User: An arginine stands in a loop just ahead of an exposed strand on my target, a metal-binding protein from Geoglobus, or possibly one domain of it.

The target is MDLVELIAEMAERKGIRVDSISVIEKIKTDSRTRWKCKFGCMYYGKRYSCPPEVPENFTEFIGSYRKAVVITYSFRDYMEDKKRMQELLPELESRLLEKYPLAFALFPGGCDLCDECSYEKTGECVKKERVRPSVSSMGIIVSQFGIRIGDSRSVAVILLD

My starting minibinder is MRYAVELSNGTYLFVDADELEELRREIRDALADDDSGVIYFMGRRLEVERDDDEPIKVVPVIR

Co-folded model of the target and the binder:
Amino acid sequence: MDLVELIAEMAERKGIRVDSISVIEKIKTDSRTRWKCKFGCMYYGKRYSCPPEVPENFTEFIGSYRKAVVITYSFRDYMEDKKRMQELLPELESRLLEKYPLAFALFPGGCDLCDECSYEKTGECVKKERVRPSVSSMGIIVSQFGIRIGDSRSVAVILLD
Amino acid sequence: MRYAVELSNGTYLFVDADELEELRREIRDALADDDSGVIYFMGRRLEVERDDDEPIKVVPVIR
């Protein structure tokens, strides 16, 4: 229970309303998500967290993990809660490295850590160590987890080992 | 105050007191005449069964 308790405690401190925490042993990927990124997302080519900067070998990368944790959270303000979650995830990943040396977080959506994105402005991200690829940029469709994404709920993933 | 409800598949749901009371009521109603049943709670389909050792344990279907 240490993992679930840690996540719940750290999320509470950040003001994030966690709805569920699930440990999943297999994540399926679908390369068709990258087409939706390129032709349907405002962040394509504009965020370090998104294609084309995020490598295309996500199927091999995701497939190398046998365990992950999926966190769903409710938001009252989409952007505020998204930023809180994106701030939480690198801290949470860091705490998990002691038990899971290859722990790797995935963001709910494209990065919004900065008020003005330096990657978009100059081509250079100033927070590379904190930015993580978005869930969809890694070929992940969240419906595989039995979770319905509505107007007020989002999903983050942490790959464990 | 929120409660963590552990599902049989290892998923934890986080609910407040009103939601927990509703969950317990839904389970009680689903098991009124049966040892097992199905409820829909927070957008999820949950399979439930009577636990002789109380409290009633939720057994969800999650893919």
């Amino acid at each position: 229970m240490d993992l679930v308790e840690l996540i719940a405690e750290m999320a509470e401190r950040k003001g994030i309303r966690v709805d569920s925490i699930s440990v999943i042993e297999k994540i399926k990927t679908d390369s068709r998500t990258r087409w939706k990124c390129k032709f349907g997302c405002m962040y394509y080519g504009k965020r370090y967290s998104c294609p084309p900067e995020v490598p295309e070998n996500f199927t091999e990368f995701i497939g190398s993990y046998r365990k992950a944790v999926v966190i769903t959270y409710s938001f009252r303000d989409y952007m505020e809660d998204k930023k809180r979650m994106q701030e939480l995830l690198p801290e949470l990943e860091s705490r998990l490295l002691e038990k899971y040396p290859l722990a790797f977080a995935l963001f709910p959506g494209g990065c919004d850590l900065c008020d003005e994105c330096s990657y978009e402005k100059t081509g250079e991200c100033v927070k590379k160590e904190r930015v993580r690829p978005s869930v969809s940029s890694m070929g992940i469709i969240v419906s595989q987890f039995g979770i319905r994404i509505g107007d007020s709920r989002s999903v983050a993933v942490i790959l464990l080992d | 105050m929120r409660y963590a409800v552990e599902l049989s598949n290892g998923t934890y749901l986080f609910v407040d007191a009103d939601e927990l009371e509703e969950l317990r009521r839904e389970i009680r109603d689903a098991l009124a005449d049966d040892d097992s049943g199905v409820i829909y709670f927070m957008g999820r389909r949950l399979e439930v069964e009577r636990d002789d050792d109380e409290p009633i344990k939720v057994v969800p279907v999650i893919r």

How do they meet?

Advisor: That arginine is the target's R17, which forms a salt bridge with binder D16. The binder's second strand pairs with the target strand at D19 and I21, laying binder Y12 and F14 against target helix residues V4 and A8. Binder R44 reaches toward the target's 146–148 loop. These structures and all verdicts on binding are computed, not measured.

User: What does D16T/R44Q do?

Advisor: It ranks higher and becomes the working design. Binder T16, in a loop, gives up the salt bridge and only grazes target R17. On the fourth strand, Q44 keeps the hydrogen bond to target S20 but no longer rests on I147. Shedding a positive charge near the target's arginines may help, though the mutations aren't separated.

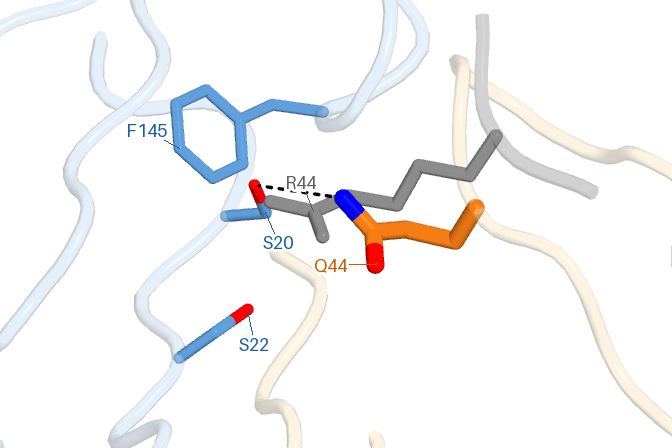
R44Q by target S20, S22 and F145, with the old binder laid onto the new pose: old side chain gray, new orange, target blue. Here and below, any dashes link polar atoms that lie close in one sampled model; the text goes by what most predictions agree on, which may be fewer bonds.

User: And P60K, on the fifth strand?

Advisor: The binder is more likely to bind, by the model, so K60 stays. Proline had no lasting contact, whereas lysine lies against target E5 and forms a salt bridge, a plausible fit for this acidic helix. Binder Y40 also settles on target R148, and binder M42 gains a backbone hydrogen bond to target R153.

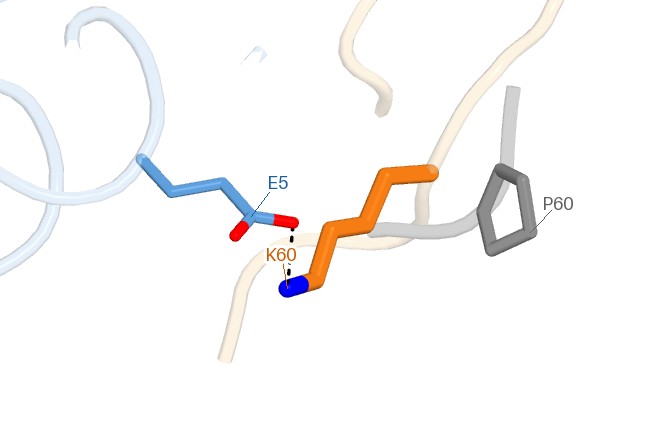
P60K beside target E5.

User: What about Y12W/E19D/Q44S?

Advisor: That ranks far lower, and the model cannot place the binder with confidence. Binder Y12 had covered target M1 and V4, E19 in the first helix had paired with target R17, and Q44 made only glancing contacts. A bulkier ring or a shorter acid could disturb the fit, but with no reliable pose the cause stays open.

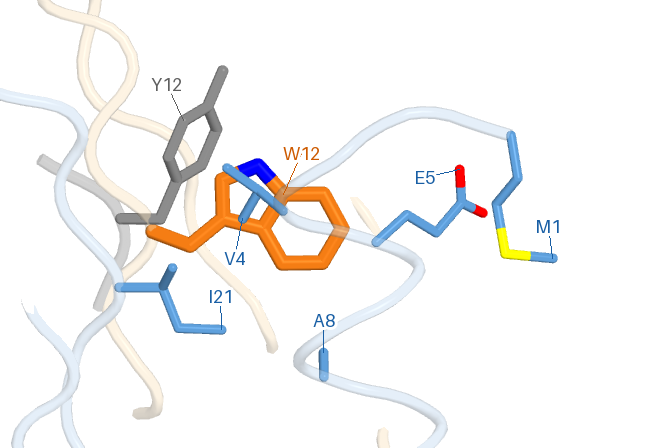
Y12W with target M1, V4, E5, A8 and I21.

User: How does G43Q/R45S fare?

Advisor: It ranks lower. Binder G43, in a loop, and R45, on the fourth strand, had made backbone hydrogen bonds with target R148 and G146. Q43 leans on target R153 instead, S45 hardly reaches G146, and binder M42 loses its bond to R153. Glycine's flexibility may be what lets this stretch pair with the target loop.

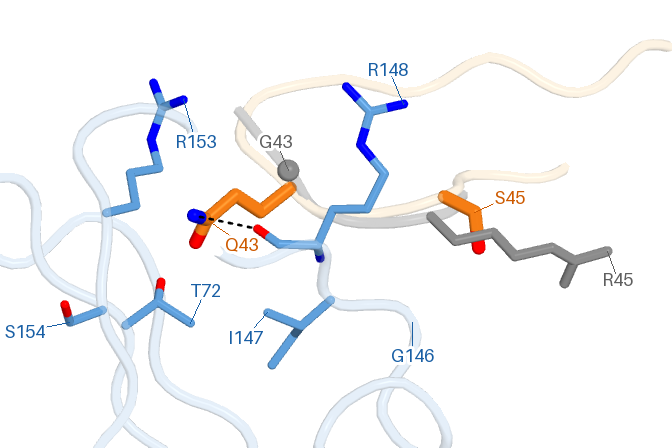
G43Q/R45S with target T72, G146, I147, R148, R153 and S154.

User: Suppose we take F14Y/E19K/Q44M?

Advisor: By the model, binding becomes far less likely. Binder Y14 keeps the phenylalanine's contacts, and M44 stays as peripheral as glutamine. K19, however, loses the salt bridge to target R17, and binder L13 leaves target S20. The charge reversal is one suspect, and a hydroxyl in the greasy patch of target A8, V18 and I21 is another.

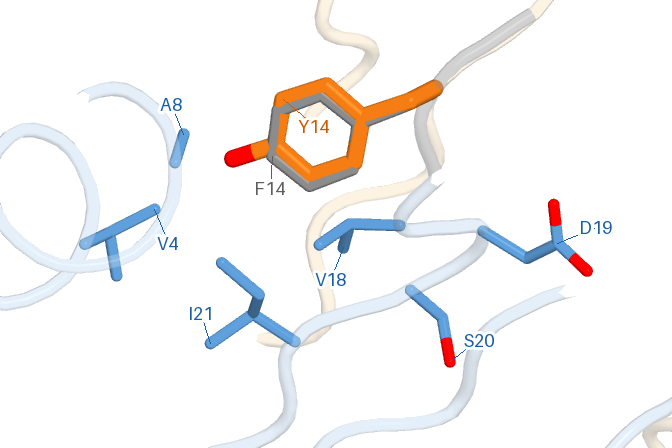
F14Y with target V4, A8, V18, D19, S20 and I21.

User: What happens with R2S/F14L?

Advisor: This pair ranks below the working design. On the first strand, binder R2 had lain against target R17, despite their like charges, and hydrogen-bonded to the backbone of V18. Serine does neither. Binder L14 still covers target A8, V18 and I21, but has less contact along the strand, and binder R45 loses target G146. Either mutation could be responsible.

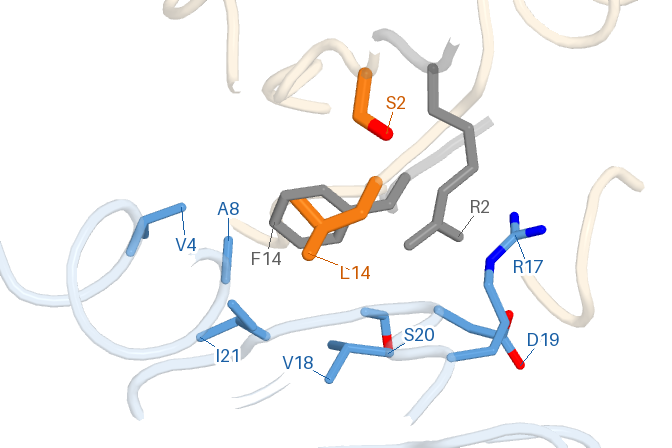
R2S/F14L with target V4, A8, R17, V18, D19, S20 and I21.

User: And Y40W/I62L?

Advisor: These rank higher, and both are carried forward. On the binder's third strand, Y40 rested only on target R148, while W40 spreads across G146, I147 and R148. Binder residue 62 has no stable contact before or after. The broader ring is the likelier explanation, though it isn't tested alone.

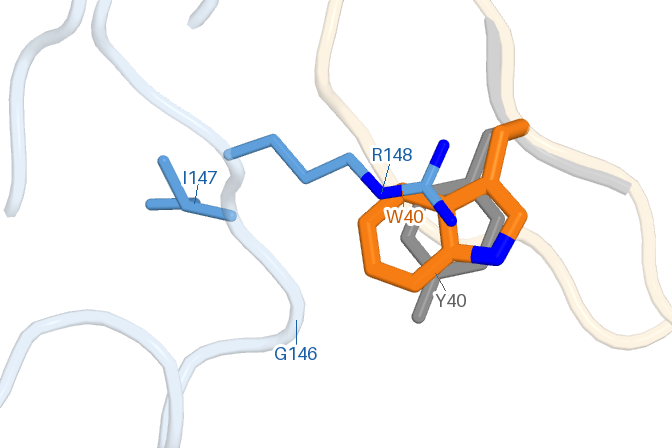
Y40W with target G146, I147 and R148.

User: Where does Q44F/R45P land?

Advisor: Far lower in the ranking. Binder F44 finds contacts with target S20, T72 and R153, but proline has no amide hydrogen to donate, and the backbone bond from binder residue 45 to target G146 disappears. Binder W40 slips off target G146 and I147, and binder E19 loses target R17. The new packing apparently cannot make up for that.

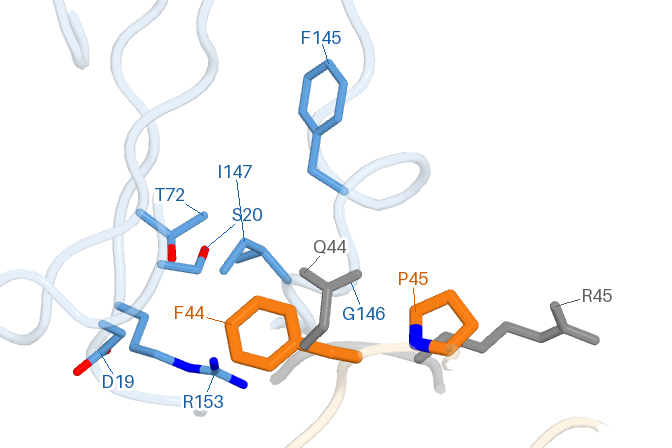
Q44F/R45P with target D19, S20, T72, F145, G146, I147 and R153.

User: What about R63Q, at the binder's C-terminus?

Advisor: The ranking is about level, so R63 stays. Both side chains merely brush target E12, which suggests this charge contributes little.

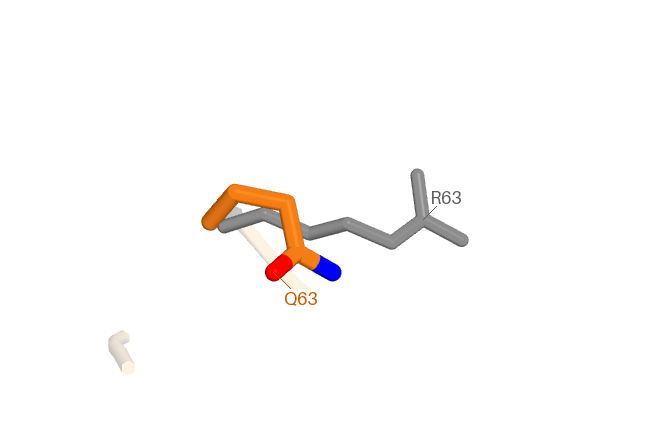
R63Q, with no target residue close enough to draw.

User: How about R2K/F14M?

Advisor: The design is much less likely to bind, by the model. Binder K2 keeps a positive charge near target R17 without arginine's packing or its hydrogen bond to V18. Binder M14 holds the strand pairing but loses target A8 and I21, and binder W40 loses target I147. Arginine's flat, hydrogen-bonding tip may matter more than its charge.

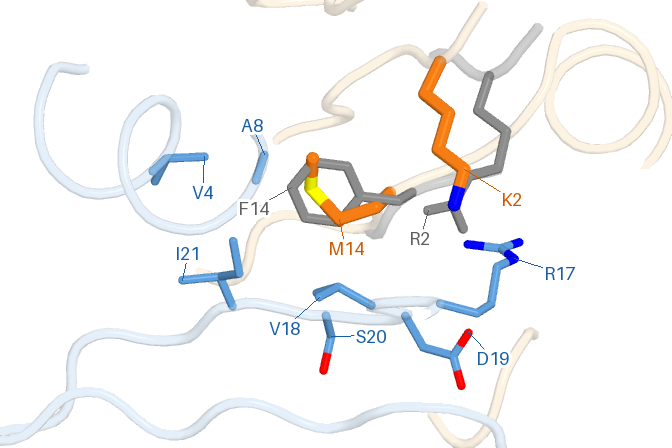
R2K/F14M with target V4, A8, R17, V18, D19, S20 and I21.

User: And F14L by itself?

Advisor: It ranks about the same and isn't kept. Binder L14 loses target A8 and I21 but retains V18 and the backbone pairing with D19. Binder K60 switches its salt bridge from target E5 to D2, and binder Q44 bonds to the backbone of target G146. The ring seems dispensable, which points toward R2S in the earlier R2S/F14L step.

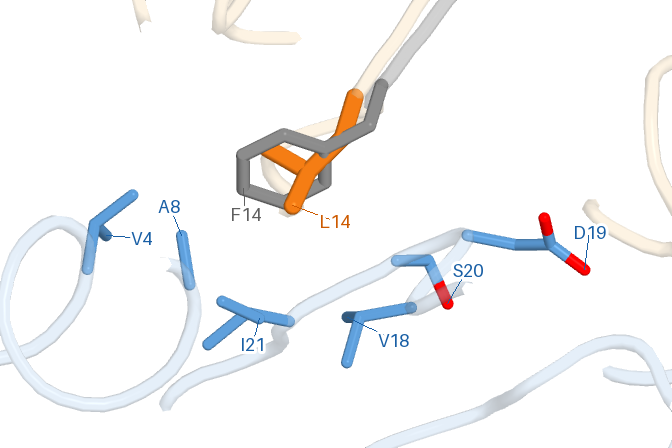
F14L with target V4, A8, V18, D19, S20 and I21.

User: What does A4I/F14L/A17P give?

Advisor: A design that is more likely to bind, by the model, and it becomes the working design. Binder I4, on the first strand, now skims target V4 and A8, which alanine didn't reach. L14 rests on target A8 and V18, while binder residue 17, in the first helix, stays clear of the target. Binder R2 gains a salt bridge with target E12, and binder L62 settles on target A8.

Since F14L alone was neutral, its companions or the combination probably account for the gain. Isoleucine may fill space beside the leucine, and proline may steady the start of the helix.

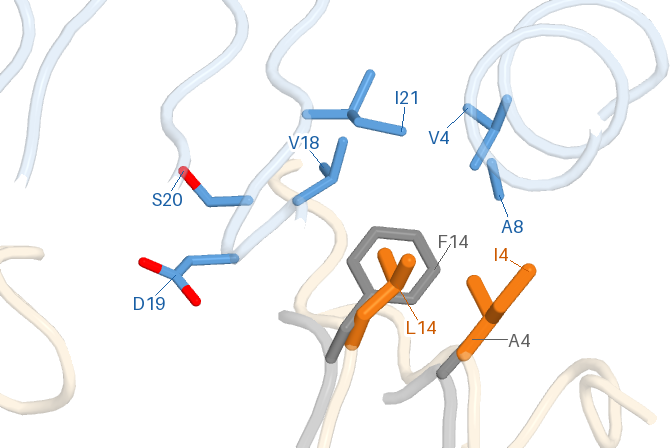
A4I and F14L with target V4, A8, V18, D19, S20 and I21.

User: What follows from L13A/E21P?

Advisor: The ranking drops sharply. Binder L13, on the second strand, lay on target S20, which alanine scarcely reaches. Binder residue 21 has no contact either way, but proline further into a helix could distort the fold. Binder I4 packs closer and binder G10 pairs with target V23, yet binder R2, T11 and W40 lose contacts with target R17, S22 and G146, respectively.

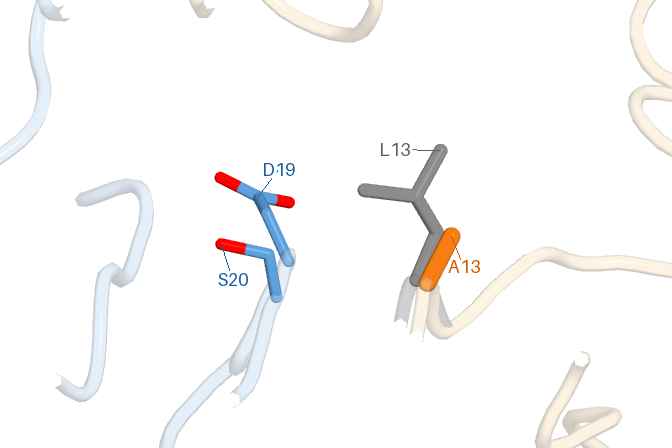
L13A with target D19 and S20.

User: And L13A/M42N/R63Q?

Advisor: That ranks far lower too. Binder A13 again falls short of target S20. In the loop, binder N42 keeps the backbone bond to target R153 but loses methionine's packing on D19, and Q63 drifts from target E12. Binder W40 comes off the target loop, despite gains for binder I4 and K60 on the target helix. As R63Q alone was neutral, shrinking the two hydrophobic side chains is the probable cause.

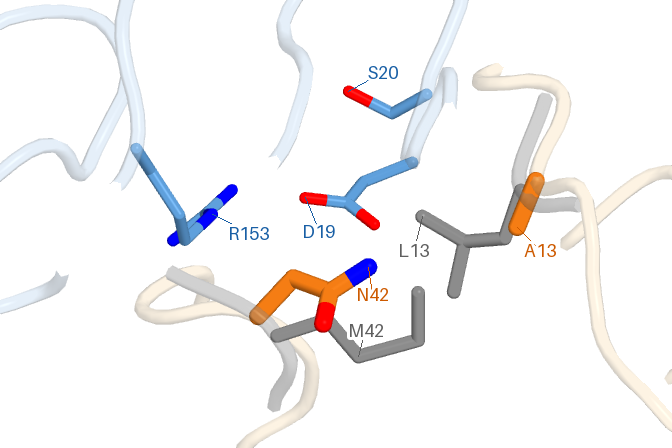
L13A and M42N with target D19, S20 and R153.

User: How does W40E/M42N do?

Advisor: It is far less likely to bind, by the model. Binder E40 forms a salt bridge with target R148 but gives up tryptophan's cover of G146 and I147. Binder N42 loses target D19 and only grazes R153. A charge pair seems a poor trade for all that packing.

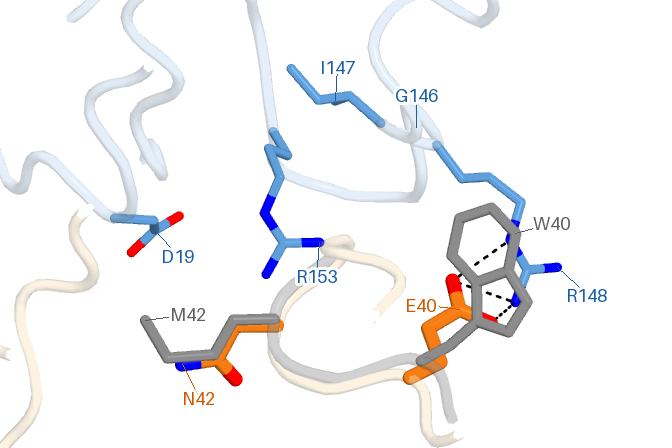
W40E/M42N with target D19, G146, I147, R148 and R153.

User: And W40E/I56V/V59I?

Advisor: It ranks lower, though by less. Binder E40 makes the same trade. On the binder's fifth strand, residue 56 stays out of contact, and I59 loses valine's contact with target M1. Binder I4 gains target E5, and binder K60 pairs with target E9. The milder drop fits a role for binder M42, retained here, but the other mutations blur the comparison.

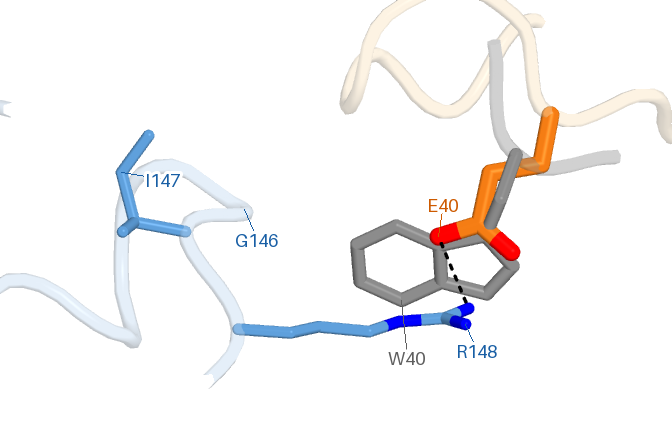
W40E with target G146, I147 and R148.

User: Which design comes out best overall?

Advisor: The one carrying A4I/F14L/D16T/A17P/Y40W/R44Q/P60K/I62L. It ranks far higher than the start, and its interface is predicted with confidence.

Its sequence is MRYIVELSNGTYLLVTPDELEELRREIRDALADDDSGVIWFMGQRLEVERDDDEPIKVVKVLR

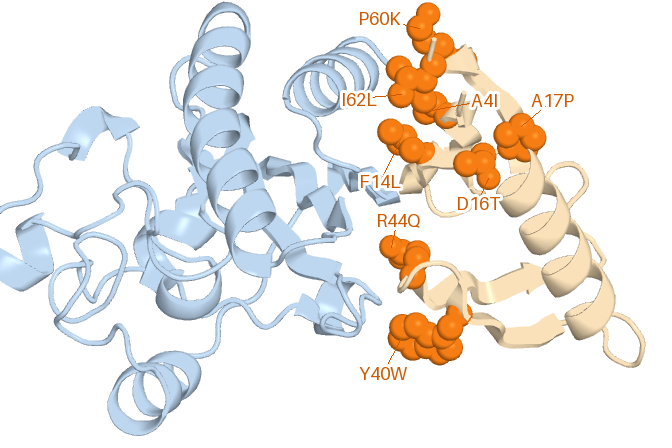
The final complex, target pale blue and binder pale orange, with side chains that differ from the start as orange spheres.

User: So what does this target want from a binder?

Advisor: The predictions favor backbone pairing in two places: binder 12 and 14 with target I21 and D19, and binder G43 and R45 with target R148 and G146. Around these they favor hydrophobic cover, with binder Y12 on target V4, leucine or phenylalanine at 14 on A8 and V18, L13 on S20, M42 on D19, and a broad ring such as W40 over the target loop.

At the edges, they favor binder K60 facing the target's acidic helix, binder E19 pairing with target R17, and binder R2 reaching target E12 and the V18 backbone. Glutamine serves at binder 44.

The predictions lean against shrinking binder 2, 13 or 42, trading the ring at 40 for an acid, reversing the charge at 19, or putting proline at 21 or 45. Those mutations all came in combinations, so each warning is an inference.